# Designing a minibinder against a DUF2171 domain-containing protein from Deinococcus

Target sequence: MTSTDFPQSAGIHPGMDVVCADGVVRGQVLGVAEPYLQMSDPVDGRAHHVPLSEVARTDTQVHLKLTYQQLINML

Starting binder: SEEELKRLKMRETLKEVRKIRAEGYENVKDYLHDLIELAVAMLQVVEDEEIKKAIREGLMEIHKAVMNGDDEKARKLIEEVLKYMAEQLKKLLQ

Predicted complex (target, then binder):
Amino acid sequence: MTSTDFPQSAGIHPGMDVVCADGVVRGQVLGVAEPYLQMSDPVDGRAHHVPLSEVARTDTQVHLKLTYQQLINML
Amino acid sequence: SEEELKRLKMRETLKEVRKIRAEGYENVKDYLHDLIELAVAMLQVVEDEEIKKAIREGLMEIHKAVMNGDDEKARKLIEEVLKYMAEQLKKLLQ
């Protein structure tokens, strides 16, 4: 097993903030389990799975295409 | 061994897939949550890329239905993915 990690998730690491499209920080990265970003929920402390297709970009934070309301409605 | 652990995980996953298929879920998001956990577990141990691709595509179609508010379509797709997972796990465990 040898992999060179170049997927869209390459810059996603545990502990990074997850930021909604409207600027609301809604949780932190727990990990990646393709096709999902695994994130914490600050309300219930449980892991939630957000499709990686909803990630708009990654810098020091993971930025979602979803607004806060859209994310809550999906969960 | 690694192979024995994978087969154990496959048996456990199949057992849970059967359990949630028999369960009456009132909330489609709870149903999807449980499917996702089992699908992620299965994807960790299945090596066949066609099976993995089919599961991932099914999961994304469910996501689209949920985002569109089409709970009936989402339920049908969840049932289809669970059925597919059960069928493939049974074949792999024979």

All structures and effects on binding described here were predicted by computation, not measured.

## Candidate 1

H33Y, I36F, R56T and M67F were made in the starting binder, the first template. H33 had grazed target A47, I36 had packed against target Y36 and H49, R56 had met target P35 and formed a salt bridge with E34, and M67 had rested on target M74.

Predicted affinity was badly compromised, and no reliable pose emerged. Three new aromatic rings may have crowded the interface, but no single replacement could be blamed.

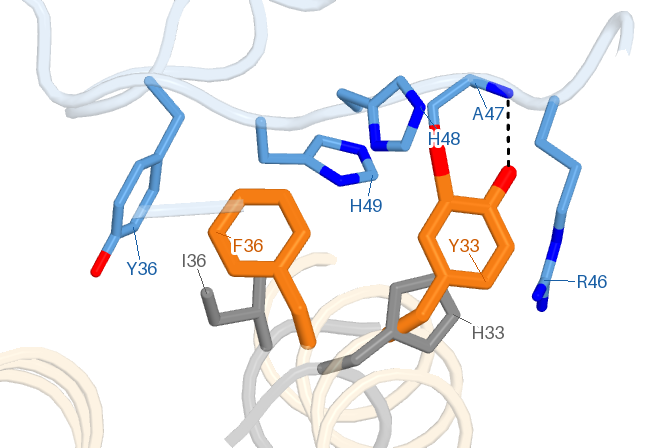
I36F and H33Y near target Y36, A47 and H49, with old side chains gray, new ones orange and target residues blue. Each close-up shows one of several predicted models, with close polar atoms joined by dashes; the text follows the consensus of the predictions, so the two can differ.

## Candidate 2

The next replacements were A22E, I36L, A41P and V66K. Of the old residues, only I36 had touched the target steadily, at Y36 and H49.

With these four, affinity was expected to increase, and this candidate became the template. L36 kept both partners, while K66, on helix 3, packed against target M74 and hydrogen-bonded to the backbone of L75. E22 and P41 made no lasting contact. On helix 2, D30 and H33 engaged target R46, and Q44 bonded to the target's E34 backbone. Binder K29 lost its bond to N73, V40 its packing on A33, and R56 its salt bridge. Lysine's reach plausibly helped, though its contribution was not isolated.

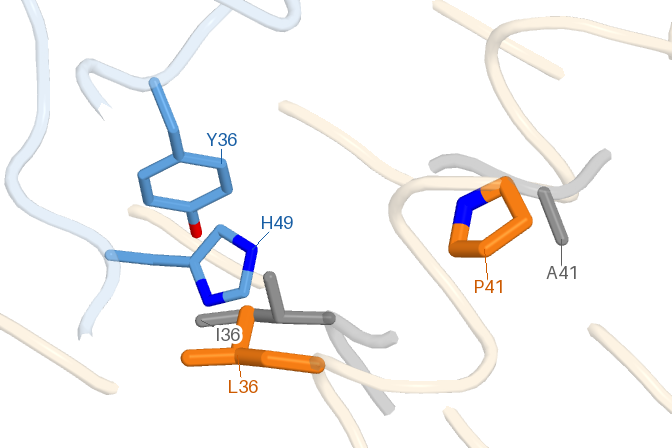
I36L and A41P, shown with target Y36 and H49.

## Candidate 3

K29L replaced a helix 2 lysine that had only brushed target L75.

Placed in the template, it shifted predicted binding sharply for the worse. Leucine packed against target N73, M74 and L75, and binder H33 bonded to the A47 backbone, but the hydrogen bonds from binder Q44 and K66 disappeared. The added packing apparently did not repay those losses.

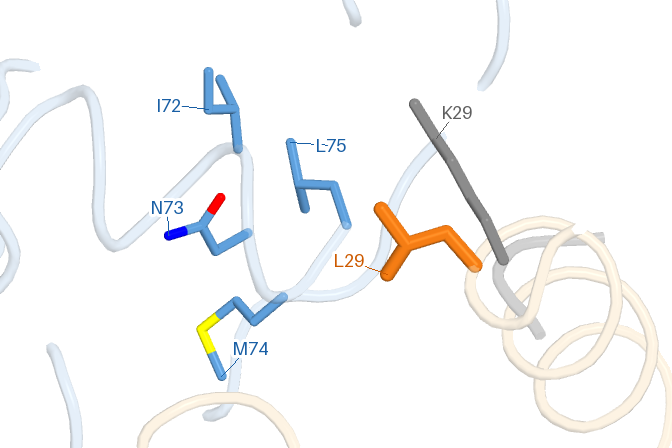
K29L beside target N73, M74 and L75.

## Candidate 4

E37P put proline into helix 2, where glutamate had lightly touched target H49.

Modelled affinity suffered severely, with no dependable pose. Proline lacks the amide hydrogen that a helix needs, and it probably distorted the stretch carrying binder L36 and V40.

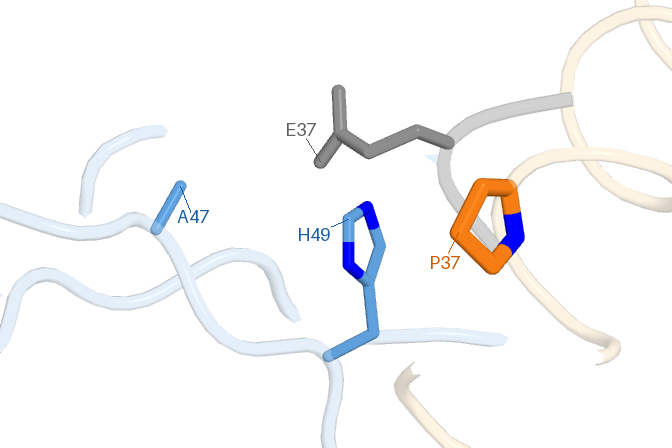
E37P near target A47 and H49.

## Candidate 5

H63M replaced a helix 3 histidine that had hydrogen-bonded to target Y36 and packed against Y36, P51 and M74.

Affinity was expected to fall steeply. The binder shifted, leaving methionine on target P35 and Y36. Binder K29 and H33 found backbone hydrogen bonds and V40 moved from target Y36 to Q38, but both contacts with target R46 vanished. Histidine's polar ring seemed to set the binder's position in a way that a flexible, nonpolar chain could not.

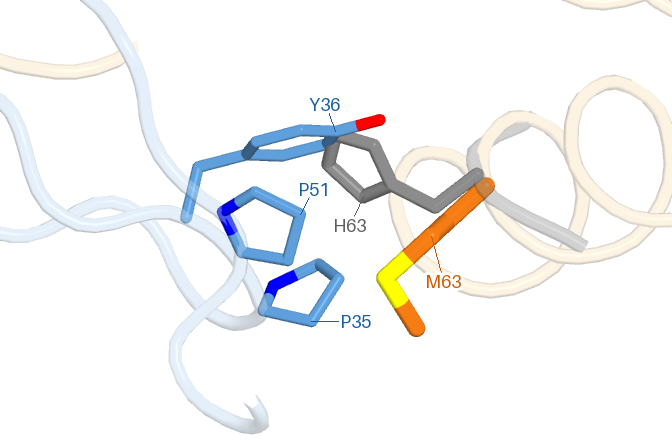
H63M with target P35, Y36 and P51, the old binder laid onto the new pose.

## Candidate 6

L43M, L59F, M60F and M67Y came together. L43 had skimmed target E34 and P35, L59 had packed on target Y36, M60 on Y36 and P51, and M67 on L66 and M74.

The set moved predicted binding strongly in the wrong direction, and the complex could not be modelled confidently. Three rigid rings on helix 3 may have been too bulky for this surface.

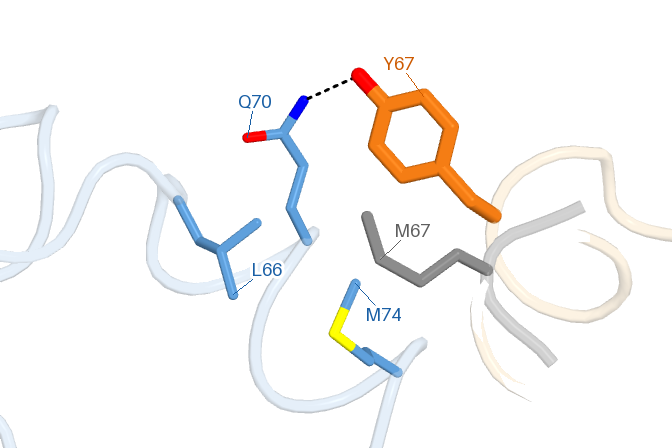
M67Y among target L66, Q70 and M74.

## Candidate 7

This candidate carried H33F, Q44N, R56Y and M67E. H33 had lain against target R46, Q44 had bonded to the E34 backbone, R56 had packed on P35, and M67 on L66 and M74.

Computed affinity was much poorer. F33 added target H48, Y56 kept P35, and binder L43 also settled on P35. However, the shorter N44 lost the hydrogen bond, and E67, still on M74, brought its negative charge close to target E54. Either could have outweighed the new packing.

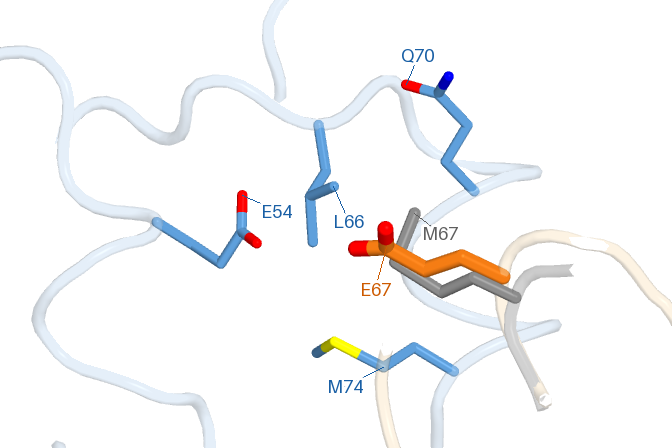
M67E with target E54, L66, Q70 and M74.

## Candidate 8

K29R, L32I, L43F and L59M altered three marginal contacts and a firm one. K29 had grazed target L75, L32 target M74, and L43 target E34 and P35, while L59 had packed on Y36.

With this combination, affinity was predicted to drop greatly. No trustworthy pose remained to show why.

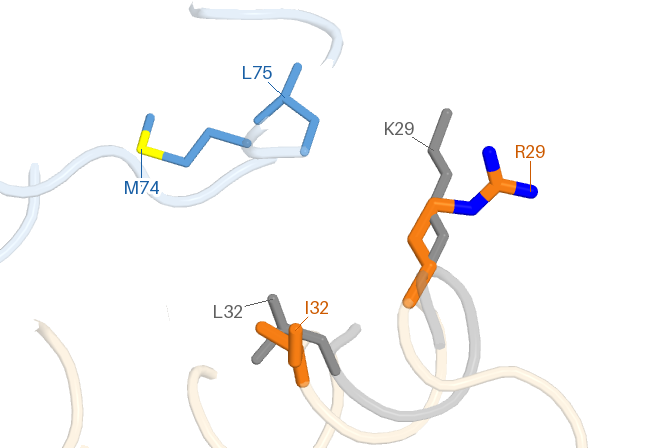
K29R and L32I near target M74 and L75.

## Candidate 9

R56E reversed the charge of a helix 3 residue that had packed on target P35.

In the template it shifted predicted binding favorably, and this candidate became the new template. Glutamate still packed on P35, and binder M67 exchanged target L66 for Q70. Arginine had already lost its salt bridge to target E34, so there was little to give up, but the contacts did not explain the gain.

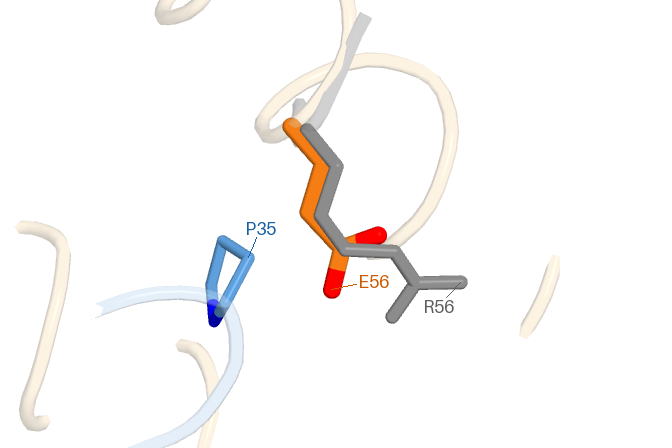
R56E beside target P35.

## Candidate 10

L59D replaced the helix 3 leucine that had packed against target Y36.

Predicted affinity was heavily impaired, and no credible pose was found. Aspartate probably removed a hydrophobic contact while placing a charge where shedding its water would be costly.

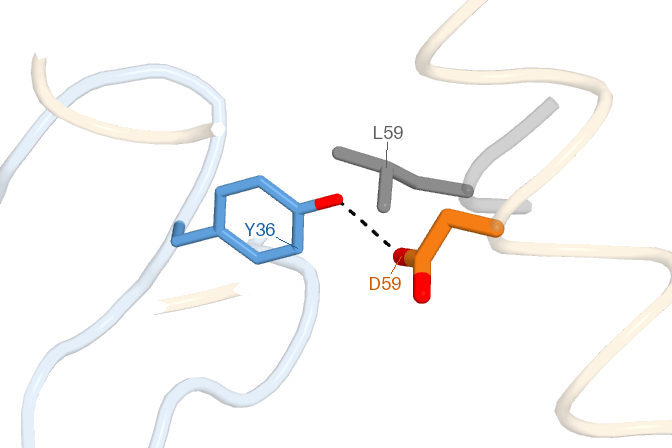
L59D next to target Y36.

## Candidate 11

K29R, D30E, E37D and Q44L all lay on helix 2. K29 had brushed target D44, H48 and L75, and E37 target A47 and H49. D30 had paired with target R46, and Q44 had bonded to the E34 backbone.

Affinity was expected to decrease with these. E30 preserved the salt bridge and binder H33 gained a hydrogen bond to R46, while R29 and D37 stayed marginal. L44 had no polar group to offer the target backbone and lost steady contact, a plausible but unisolated cause.

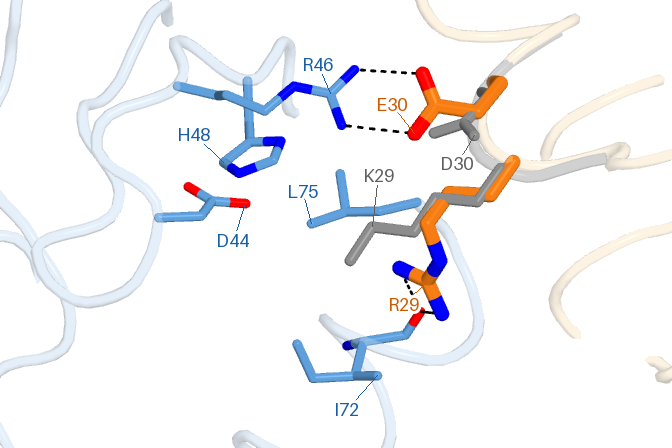
K29R and D30E with target D44, R46, H48, I72 and L75.

## Candidate 12

D30M, H33D, Q44E and K66Y came next. D30 and H33 had held target R46, Q44 had bonded to the E34 backbone, and K66 had packed on M74 and L75 while bonding to the latter's backbone.

Together they weakened modelled binding drastically, leaving no reliable pose. Methionine could not keep the salt bridge, and glutamate could not donate a hydrogen bond, so several polar anchors were probably lost at once.

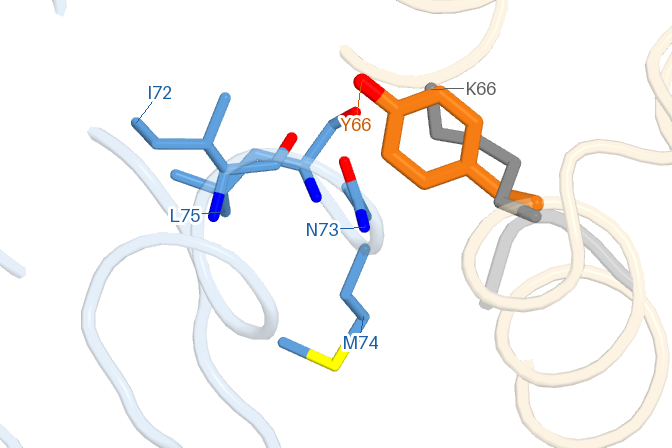
K66Y near target N73, M74 and L75, the variant laid onto the earlier design's pose.

## Candidate 13

Y84K changed a helix 4 tyrosine that had made no steady contact with the target.

Predicted affinity was essentially unaltered, and the template was kept. Lysine made no contact either, as expected away from the interface.

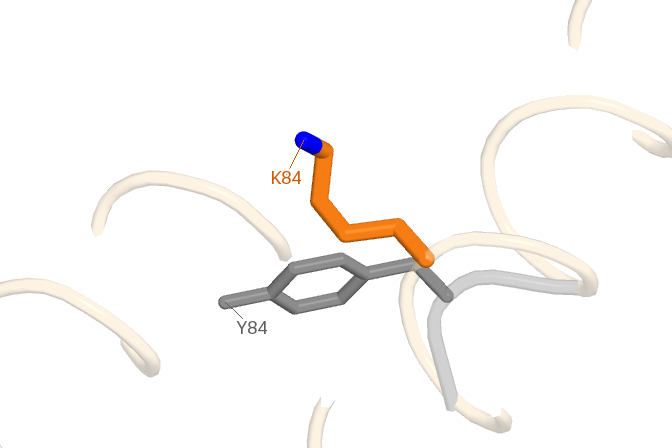
Y84K, with no target residue close enough to be drawn.

## Candidate 14

D30S, L32W, E56S and M67L were combined. D30 had paired with target R46, L32 had grazed M74, E56 had packed on P35, and M67 on Q70 and M74.

Affinity was expected to decline sharply. W32 bonded to the target's M74 backbone, binder K29 packed on L75, and L67 traded M74 for L66. Meanwhile S30 lost R46, S56 scarcely reached P35, and binder L36 left H49. The serines were probably too short to replace those contacts, though the larger tryptophan may also have mattered.

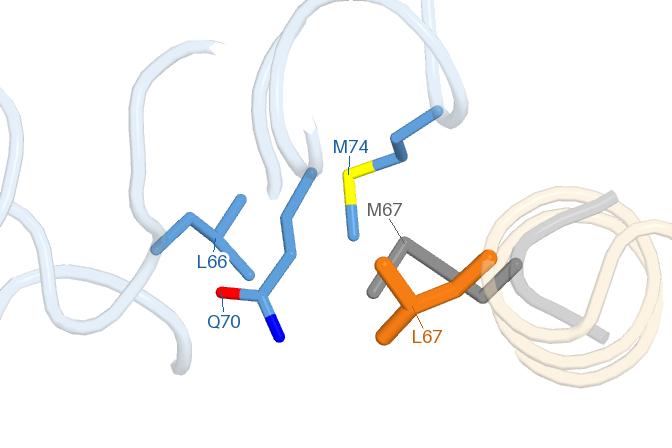
M67L among target L66, Q70 and M74.

## Candidate 15

V40F enlarged a helix 2 valine that had packed against target Y36 and H49.

In the template, it shifted predicted binding very unfavorably. Phenylalanine kept both partners and added target V32, A33 and Q38, but the binder moved, separating D30 from target R46, Q44 from E34, and E56 from P35. The ring seemed to find room only by displacing the rest of the interface.

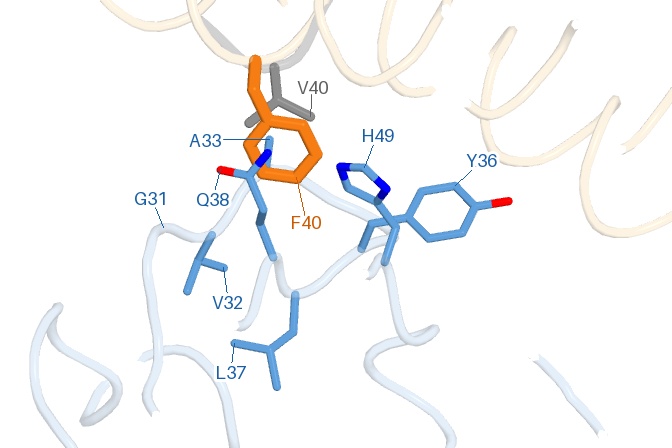
V40F with target V32, A33, Y36, Q38 and H49, the old binder laid onto the new pose.

## Candidate 16

This candidate introduced L36E, Q44R, E56Q and L59I. Both leucines had packed on target Y36, with L36 also touching H49. Q44 had bonded to the target's E34 backbone, and E56 had rested on P35.

Computed affinity was severely compromised, with no convincing pose. A charge in the packing around Y36 was a likely culprit, as in candidate 10, although the other replacements may have contributed.

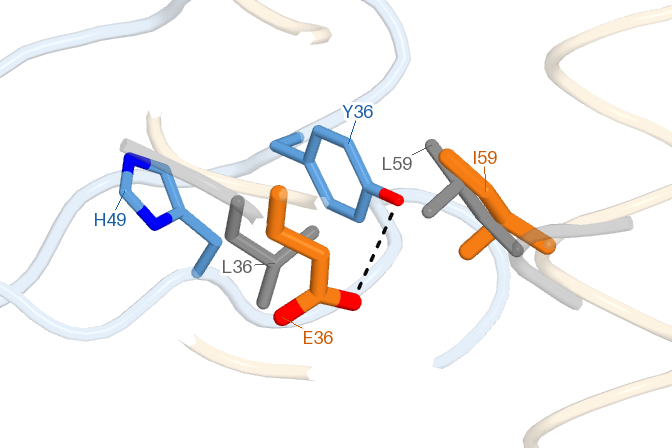
L36E and L59I beside target Y36 and H49.

## Candidate 17

G24E replaced a loop glycine that had no lasting target contact.

Affinity was expected to stay about where it was, and the template stood. Glutamate also stayed clear of the target, and the loop apparently tolerated a side chain.

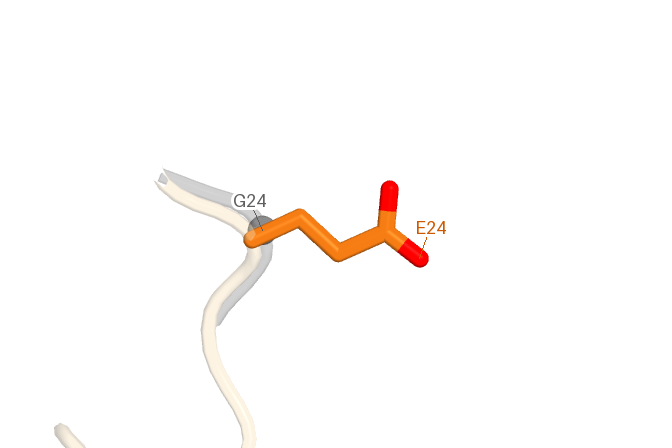
G24E, with no target residue near enough to be drawn.

## Candidate 18

L36I and E56R restored two starting residues, alongside M60E and K66I. L36 had packed on target Y36 and H49, E56 on P35, and M60 on Y36 and P51, while K66 had held M74 and L75.

These shifted modelled binding unfavorably. I36 kept its partners, but R56 and I66 made only glancing contacts, and E60 no steady one. Binder V40 lost target H49, Q44 its hydrogen bond, and H63 its packing on M74. Binder K29 gained bonds to the N73 and L75 backbones, which apparently did not make up for the thinner packing along helix 3.

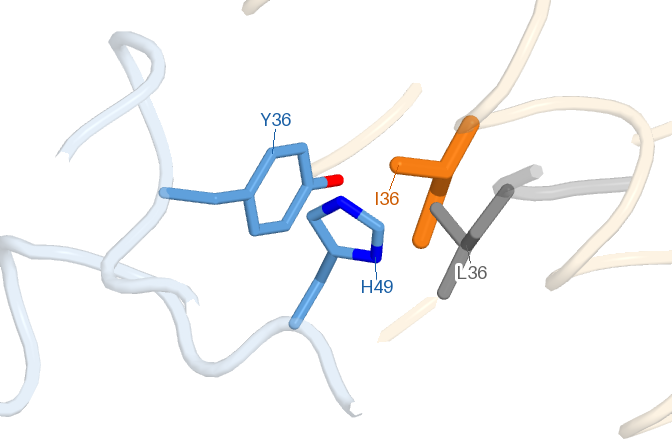
L36I with target Y36 and H49.

## What the target wants from a binder

Candidate 9 was the best design, carrying A22E, I36L, A41P, R56E and V66K. It had a confidently modelled interface and was predicted to bind far better than the starting binder.

Final sequence: SEEELKRLKMRETLKEVRKIREEGYENVKDYLHDLLELAVPMLQVVEDEEIKKAIEEGLMEIHKAKMNGDDEKARKLIEEVLKYMAEQLKKLLQ

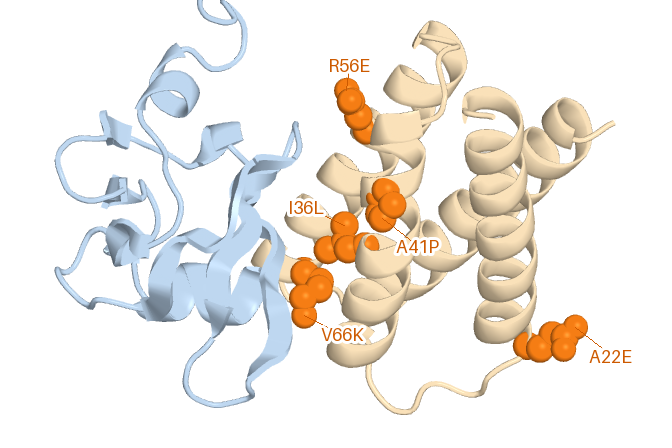
The whole final complex, with the target pale blue, the binder pale orange and side chains that differ from the start as orange spheres.

The predictions favored a snug, largely aliphatic cluster around target Y36. Binder L36 and V40 came from helix 2 and also covered H49, while L59 and M60 came from helix 3, with M60 reaching P51. Binder H63 added a hydrogen bond to Y36 and bridged to P51 and M74. Single replacements argued most clearly for a small side chain at binder position 40, a hydrophobic one at 59 and histidine at 63.

Around that cluster, the models favored long or polar side chains: lysine at binder position 29, glutamate at 56 beside target P35 and, on evidence from grouped replacements, an acid at 30 for R46, glutamine at 44 for the E34 backbone, lysine at 66 for M74 and L75, and methionine at 67 for Q70 and M74.

They disfavored charges or bulky rings in the central cluster, proline at binder position 37, and probably an acid at 67 near target E54. Extra local contacts were predicted to be a poor trade when they cost the surrounding hydrogen bonds or the salt bridge to target R46.